Q: What is the target?

A: It is the chemotaxis protein CheW from a Poribacteria bacterium, possibly just one domain of it. The binder is an 83-residue minibinder.

Q: Where is the site, and how is binding judged? These are the starting sequences.

Target: MSGGAQFVSFKLGEEKYGIDILSVKEIIRMQPVTRVPNTPEYVRGVINLRGEIIPIVDLRKKLGIPPTEDKSNRIIVVEHQDKKVGFIVDSVSEVLRVEEDSIEPPPSMMRIDSRYISGIAKLDGEFMIVLDLNRLLEEELETAQLEKISQMAEQVEQTTT

Binder: DAIEEIRKLAKEFSEKAGDRYYEVLLEVSLNQADQHFGGDFEKWLNEQIKLLEEDVKKDNDPFLRAKLEFFQKALEIVKKDNQ

This is the structural model for those sequences.
């Protein structure tokens, strides 16, 4: 039944990007985030989503794309290796089913770091840049950063009452 | 069928919101129900509505209220189809 893969597509700047729908847990509104000191510039902070502390990564900044600040900005909550991360995107677009044969390797001269790209999906008259969550959230570095961020956020939450 | 009615509902909500949020939300929701509830979308909706009701109690935000309304209407459609 799952012939081809389904992707949640979204905009960063003028290009369309996609993440495998199997990794997407929820899409939520922009909301104030709690800033966590000494984090990479692309980490906006954390939010408390129903008791769970979730780090928020500005995907535009992580990929070197100028952010568009607009009311259509959304947070895509993904789960990867039992860890949840929220990605800020410029806007959500649609869910697309893409045949495996229409996904090609990224060009070697892409402007963004092709390390984070698993492929390019060709659609009717346009394309979608498919992101690789494994590489976006490299296990060793991102796990240590997420644990540090969560510990700091828990400490802040304990001291604000 | 019920799902196609809910897709029309999602389009209506997205048009009011000025983006395609509800259309994407619905497809993610159907996938979550498939992954974790064996495709029982009614059961999944009931659980989500409970969570959203608590969210709205804590923060009576218009976005949260609209999301809750969308899922409540989707549940009505699913229940009617099951009768």
């Amino acid at each position: 039944m799952s012939g081809g893969a389904q992707f949640v597509s979204f905009k960063l700047g003028e290009e369309k990007y996609g993440i495998d729908i199997l990794s997407v847990k929820e899409i939520i509104r922009m909301q104030p985030v709690t800033r966590v000191p000494n984090t990479p510039e692309y980490v906006r902070g954390v939010i408390n989503l129903r008791g769970e502390i979730i780090p928020i990564v500005d995907l535009r900044k992580k990929l070197g794309i100028p952010p568009t600040e607009d009311k259509s900005n959304r947070i895509i909550v993904v789960e990867h290796q039992d860890k949840k991360v929220g990605f800020i995107v410029d806007s959500v677009s649609e869910v697309l089913r893409v045949e495996e044969d229409s996904i090609e390797p990224p060009p070697s001269m892409m402007r963004i770091d092709s390390r984070y790209i698993s492929g390019i999906a060709k659609l009717d008259g346009e394309f979608m840049i498919v992101l690789d969550l494994n590489r976006l959230l490299e296990e060793e570095l991102e796990t240590a950063q997420l644990e540090k961020i969560s510990q700091m956020a828990e400490q802040v939450e304990q001291t604000t009452t | 069928d019920a799902i196609e009615e809910i897709r029309k509902l999602a389009k209506e909500f997205s048009e009011k919101a000025g983006d395609r949020y509800y259309e994407v939300l619905l497809e993610v929701s159907l996938n979550q129900a498939d992954q974790h509830f064996g495709g029982d979308f009614e059961k999944w909706l009931n659980e989500q509505i409970k969570l959203l009701e608590e969210d709205v109690k804590k923060d009576n935000d218009p976005f949260l209220r609209a999301k809750l309304e969308f899922f409540q209407k989707a549940l009505e459609i699913v229940k009617k189809d099951n009768q």

A: The site is mostly strands, with a little helix and loop. It includes the target's nonpolar Ile21, Leu22, Val24, Ile27, Val92 and Val95, along with charged residues such as Lys25, Glu26, Arg29, Arg50, Arg74, Glu79 and Glu94. The binder's second helix makes most of the contacts. All structures and binding changes here come from computer prediction, not from experiments. Each candidate is compared with the template, meaning the best design so far.

Q: What happens with isoleucine in place of Leu51 in the binder's third helix?

A: Predicted affinity decreases. Both side chains rest against the target's Arg50, so the contacts don't explain the loss. Isoleucine branches close to the backbone and may suit this helix less well. Leucine stays.

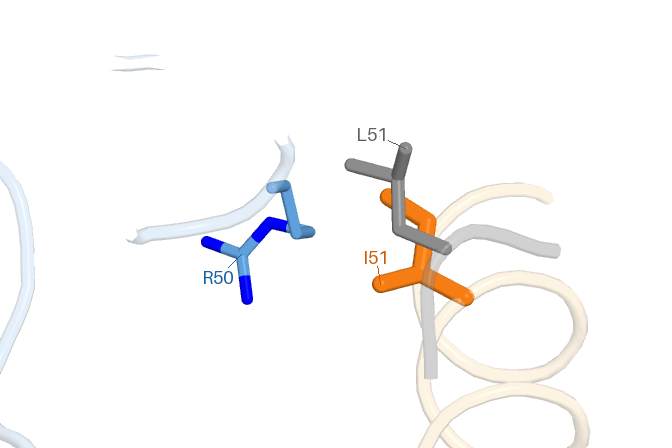
Isoleucine in place of Leu51 is shown by the target's Arg50, with the old side chain gray, the new one orange and the target's residues blue. In every panel, a dashed line is a polar contact in that particular model; some don't hold up in repeat predictions, and the text doesn't count them.

Q: And tyrosine in place of Asp19, in the loop before the binder's second helix?

A: This candidate is expected to be a weaker binder. Aspartate forms a salt bridge with the target's Arg74, which a neutral tyrosine cannot do. Losing that pair is a plausible cause, though the tyrosine's own position is too uncertain to interpret.

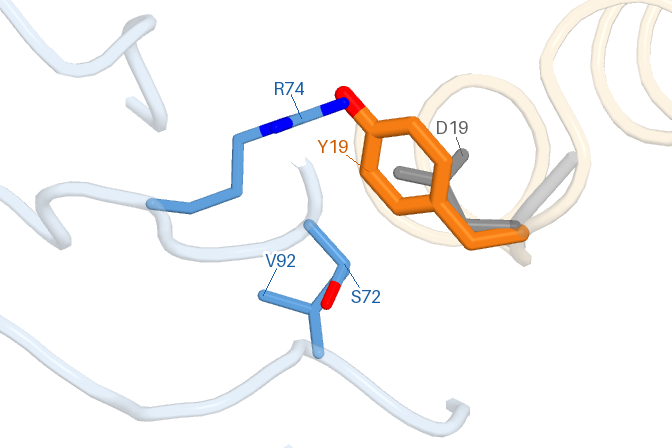
Tyrosine in place of Asp19 is overlaid on the template's pose, with the target's Ser72, Arg74 and Val92.

Q: What about serine in place of Glu27 together with isoleucine in place of Gln35, both in the second helix?

A: The calculation strongly disfavors the pair. In the template, Glu27 lies against the target's Val95, while Gln35 touches the target's Leu22 and hydrogen-bonds to its backbone. Serine has less reach, and an isoleucine side chain cannot hydrogen-bond. Neither new residue is placed reliably, and either or both could be responsible.

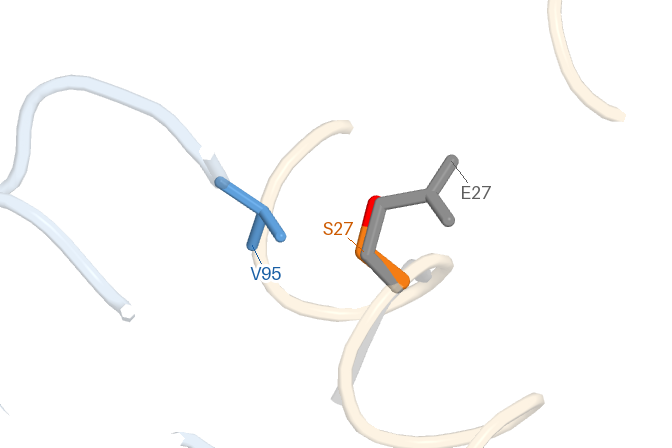
Serine in place of Glu27 is shown with the target's Val95.

Q: How does the binder fare with glutamine in place of Asp59?

A: The mutation is expected to reduce affinity. This loop aspartate pairs with the target's Arg29, whereas glutamine finds no lasting partner. In this template the negative charge seems to matter, so Asp59 is kept.

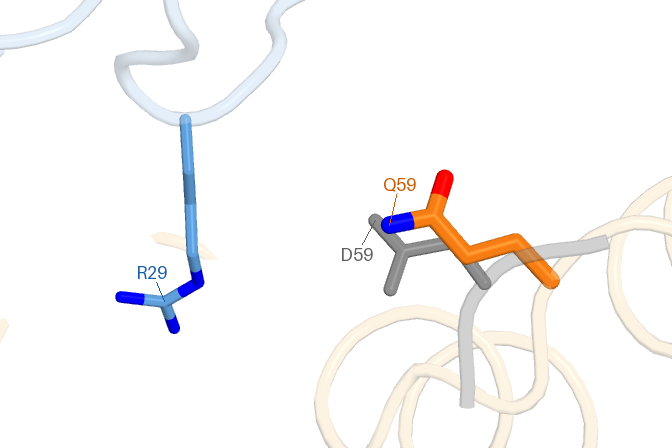
Glutamine in place of Asp59 is shown with the target's Arg29.

Q: What does methionine in place of Gln32 do in the second helix?

A: Predicted affinity decreases sharply. Glutamine lies along the target's Lys25 and hydrogen-bonds to the backbone of the target's Val24. Methionine is similar in length but has no polar tip, which may leave it without an anchor. Its placement is unreliable, so that remains an inference.

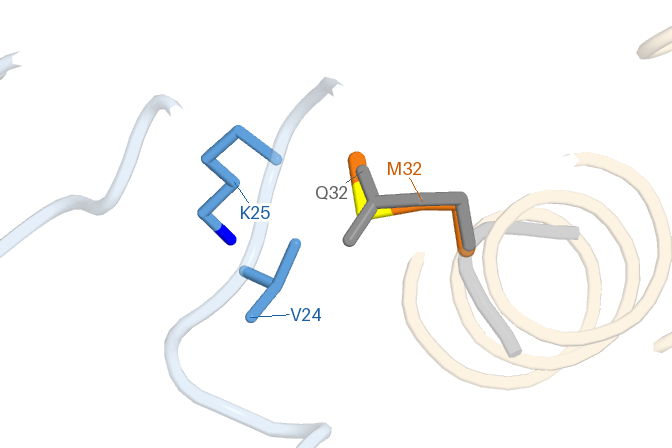
Methionine in place of Gln32 is shown with the target's Val24 and Lys25.

Q: And isoleucine in place of Leu64, in the fourth helix?

A: Predicted affinity is essentially unchanged. Either residue only grazes the target's Arg29. The binder's Val24 loses its contact with the target's Ile27, at no evident cost. The starting design remains the template.

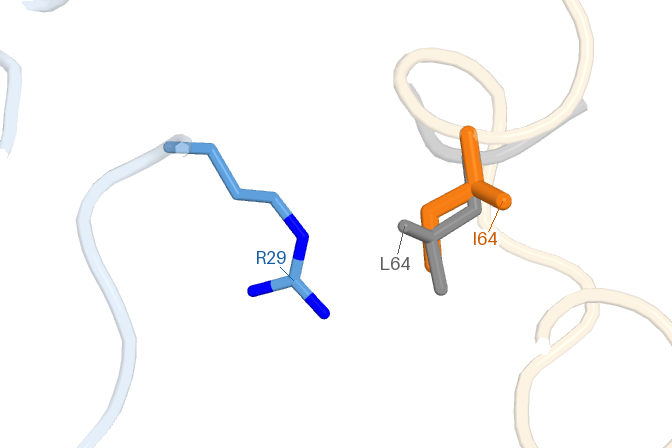
Isoleucine in place of Leu64 is shown with the target's Arg29.

Q: What about glutamate in place of Gln32?

A: It is disfavored by the calculation. An acid might seem a natural partner for the target's Lys25, but the model gives it no dependable position. Glutamate keeps glutamine's shape while lacking its hydrogen-bond donor, so it could not donate to the backbone of the target's Val24.

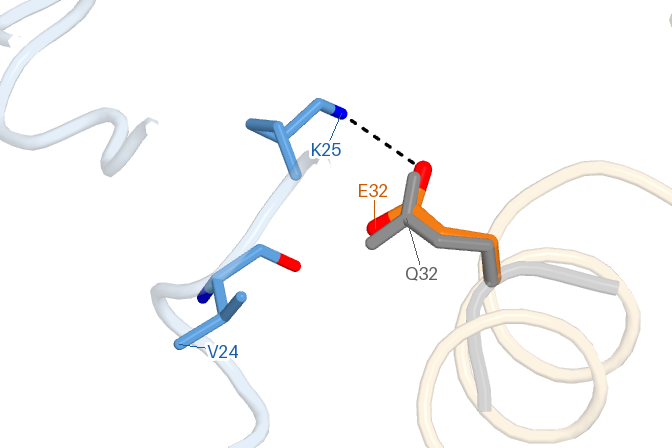
Glutamate in place of Gln32 is shown with the target's Val24 and Lys25.

Q: And arginine in place of Gln32?

A: That is expected to enhance affinity, and the candidate becomes the template. Arginine gives up the backbone hydrogen bond, but still lies along the target's Lys25 and reaches the target's Glu79 to form a salt bridge. The new pair apparently outweighs having a like charge near Lys25. The binder's Val24 also loses contact with the target's Ile27. Taken together, the variants suggest that position 32 needs a polar tip able to donate hydrogen bonds.

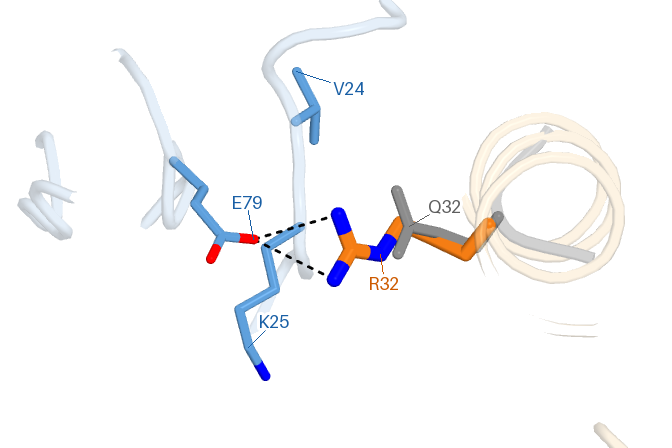
Arginine in place of Gln32 is shown with the target's Val24, Lys25 and Glu79.

Q: With Arg32 carried forward, what does tryptophan in place of Asp19 do?

A: Predicted affinity decreases. The ring settles against the target's Arg74 and Val92, but the salt bridge to Arg74 is gone. The binder's Arg20 and Tyr21 also lose contact with the target's Ser93 and Ile27, respectively. As with tyrosine here, aromatic bulk seems a poor trade for the charge, and Asp19 stays.

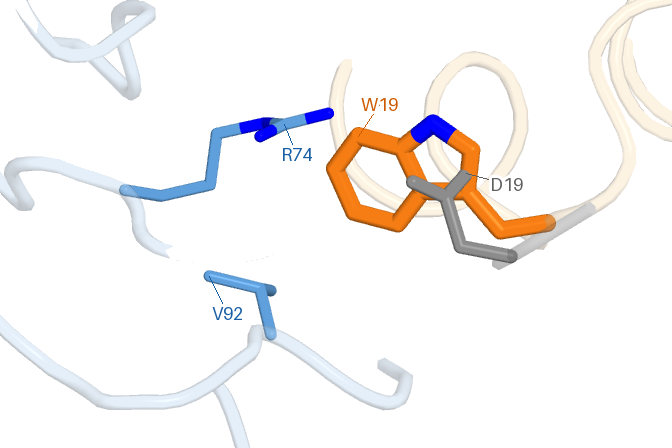
Tryptophan in place of Asp19 is shown with the target's Arg74 and Val92.

Q: What about glutamate in place of Tyr21, early in the second helix?

A: This candidate is expected to be a stronger binder and takes over as the template. Tyrosine touches the target's Ile27, Arg74 and Val92 and hydrogen-bonds to the Ile27 backbone. Glutamate exchanges all that for salt bridges to the target's Arg29 and Arg74, suggesting that a negative charge suits this spot better than a ring.

Elsewhere, the binder's Asp59 no longer pairs with Arg29, its Arg20 leaves the target's Ser93, and its Arg32 no longer holds a charge close to the target's Lys25.

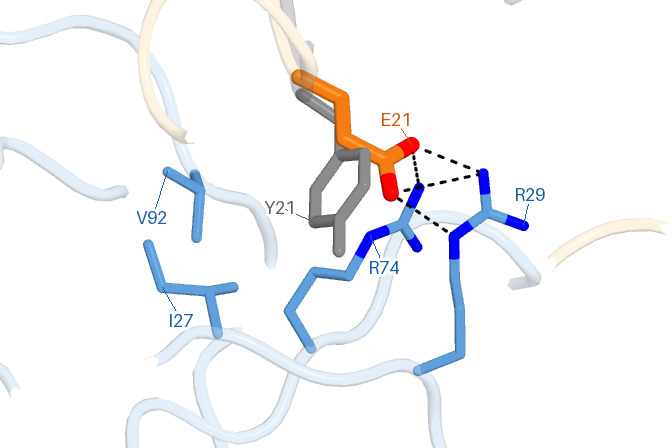
Glutamate in place of Tyr21 is shown with the target's Ile27, Arg29, Arg74 and Val92.

Q: How about valine in place of Glu27 plus leucine in place of Val28, in the same helix?

A: Together they are expected to reduce affinity greatly. Valine at 27 keeps the contact with the target's Val95. Leucine at 28 keeps those with the target's Ile21 and Val24 and also touches its Glu26, while the binder's Arg32 again brings its charge near the target's Lys25. Crowding by the larger leucine is conceivable, but the contacts do not clearly account for so large a drop or single out either mutation. Neither is kept.

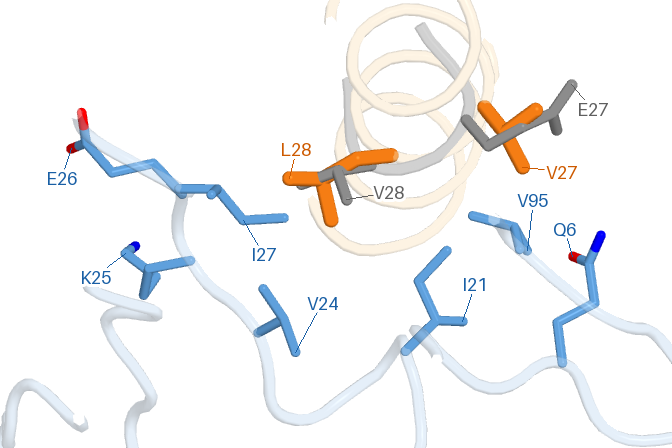
Leucine in place of Val28 and valine in place of Glu27 are shown with the target's Gln6, Ile21, Val24, Lys25, Glu26, Ile27 and Val95.

Q: What happens with aspartate in place of Glu21 and isoleucine in place of Leu26, also in that helix?

A: The calculation favors this candidate, so both mutations enter the template. The shorter acid keeps the salt bridges to the target's Arg29 and Arg74, and position 26 has no consistent target contact before or after. The binder's Asp19 now pairs with Arg29 too, and its Arg20 shifts its packing from the target's Glu94 to Ser93. Closer charge matching may help, but neither mutation can take the credit alone.

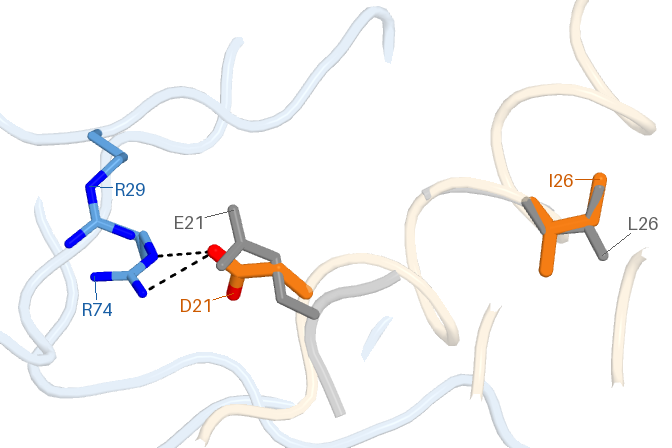
Aspartate in place of Glu21 and isoleucine in place of Leu26 are shown with the target's Arg29 and Arg74.

Q: And isoleucine in place of Phe63, in the fourth helix?

A: Predicted affinity holds about level. Both residues lean on the target's Arg29, so this contact does not seem to require an aromatic ring. The template keeps phenylalanine.

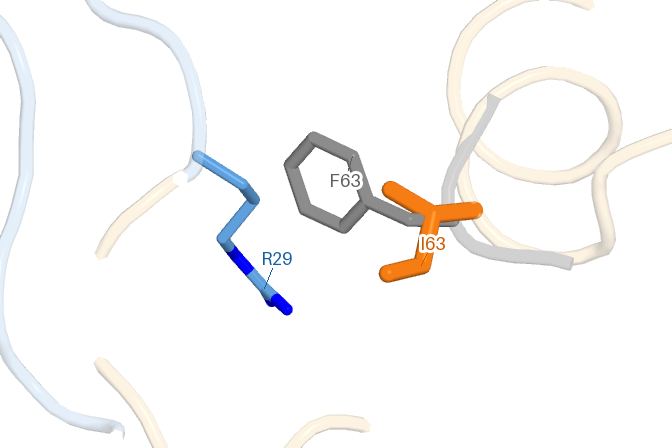
Isoleucine in place of Phe63 is shown with the target's Arg29.

Q: What about serine in place of Asp1, at the binder's N-terminus?

A: The calculation is indifferent to it. Neither residue makes a lasting contact with the target, and the template is unchanged.

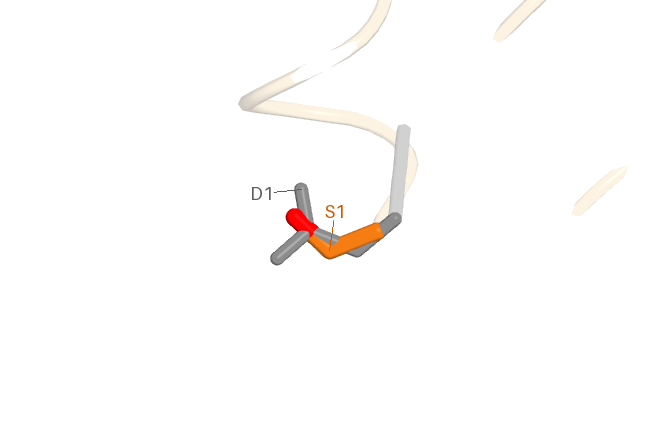
Serine in place of Asp1 is shown, with no target residue near enough to draw.

Q: And tyrosine in place of Asp21 together with threonine in place of Ala66?

A: This candidate is expected to be a much weaker binder. Tyrosine recovers its backbone hydrogen bond to the target's Ile27 and its contacts with Ile27, Arg74 and Val92, but both salt bridges from position 21 vanish. Position 66, in the fourth helix, stays clear of the target.

The binder's Asp59 and Asp61 now engage the target's Arg29 while Asp19 releases it, and Arg20 again packs against the target's Glu94. The binder's Asn31 loses a hydrogen bond to the target's Gln6, and its Gln35 stops packing against Leu22. The result fits the earlier preference for an acid at 21, though threonine may contribute.

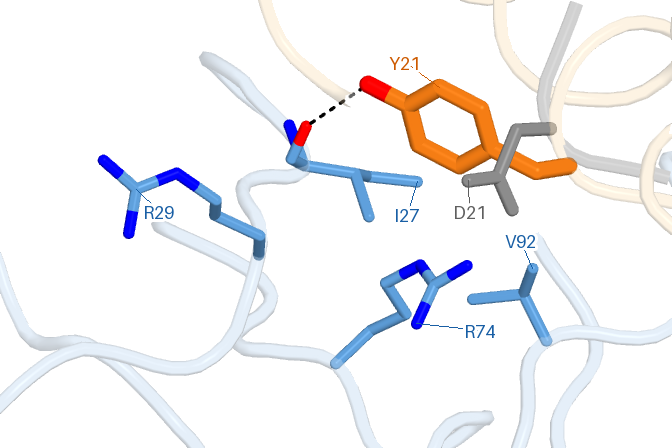
Tyrosine in place of Asp21 is shown with the target's Ile27, Arg29, Arg74 and Val92.

Q: Which design comes out best overall?

A: The one with aspartate in place of Tyr21, isoleucine in place of Leu26 and arginine in place of Gln32. It is expected to be a much stronger binder than the starting design, and its interface is modelled with confidence.

Final sequence: DAIEEIRKLAKEFSEKAGDRDYEVLIEVSLNRADQHFGGDFEKWLNEQIKLLEEDVKKDNDPFLRAKLEFFQKALEIVKKDNQ

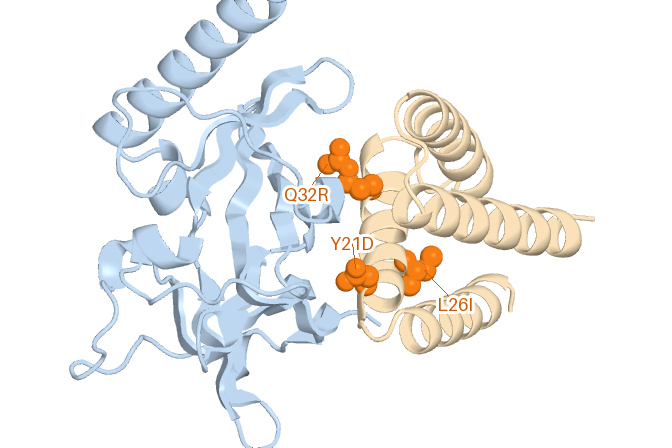
The whole final complex is shown with the target pale blue, the binder pale orange and the side chains that differ from the start as orange spheres.

Q: So what does this target want from a binder?

A: The predictions favor acids at binder positions 19 and 21, facing the target's Arg29 and Arg74, and arginine at 32, reaching the target's Glu79. Between them, the binder's Val24 and Val28 supply compact nonpolar contacts, the first with the target's Val8, Ile27, Val92 and Val95, the second with its Ile21 and Val24. The binder's Glu27 rests against Val95, and its Asn31 and Gln35 offer amides to the target's Gln6 and Leu22 backbone.

The binder's Arg20, Asp55 and Lys67 pair with the target's Glu94, Arg50 and Glu26, respectively, though they are never varied. Leucine is preferred to isoleucine at 51, while 63 accepts phenylalanine or isoleucine.

The predictions argue against aromatic rings at 19 or 21, methionine or glutamate at 32, and either double mutation involving Glu27. Neutralizing Asp59 is disfavored too, at least while it pairs with Arg29. Around this target's Arg29 and Arg74, the calculation favors complementary charge over added bulk.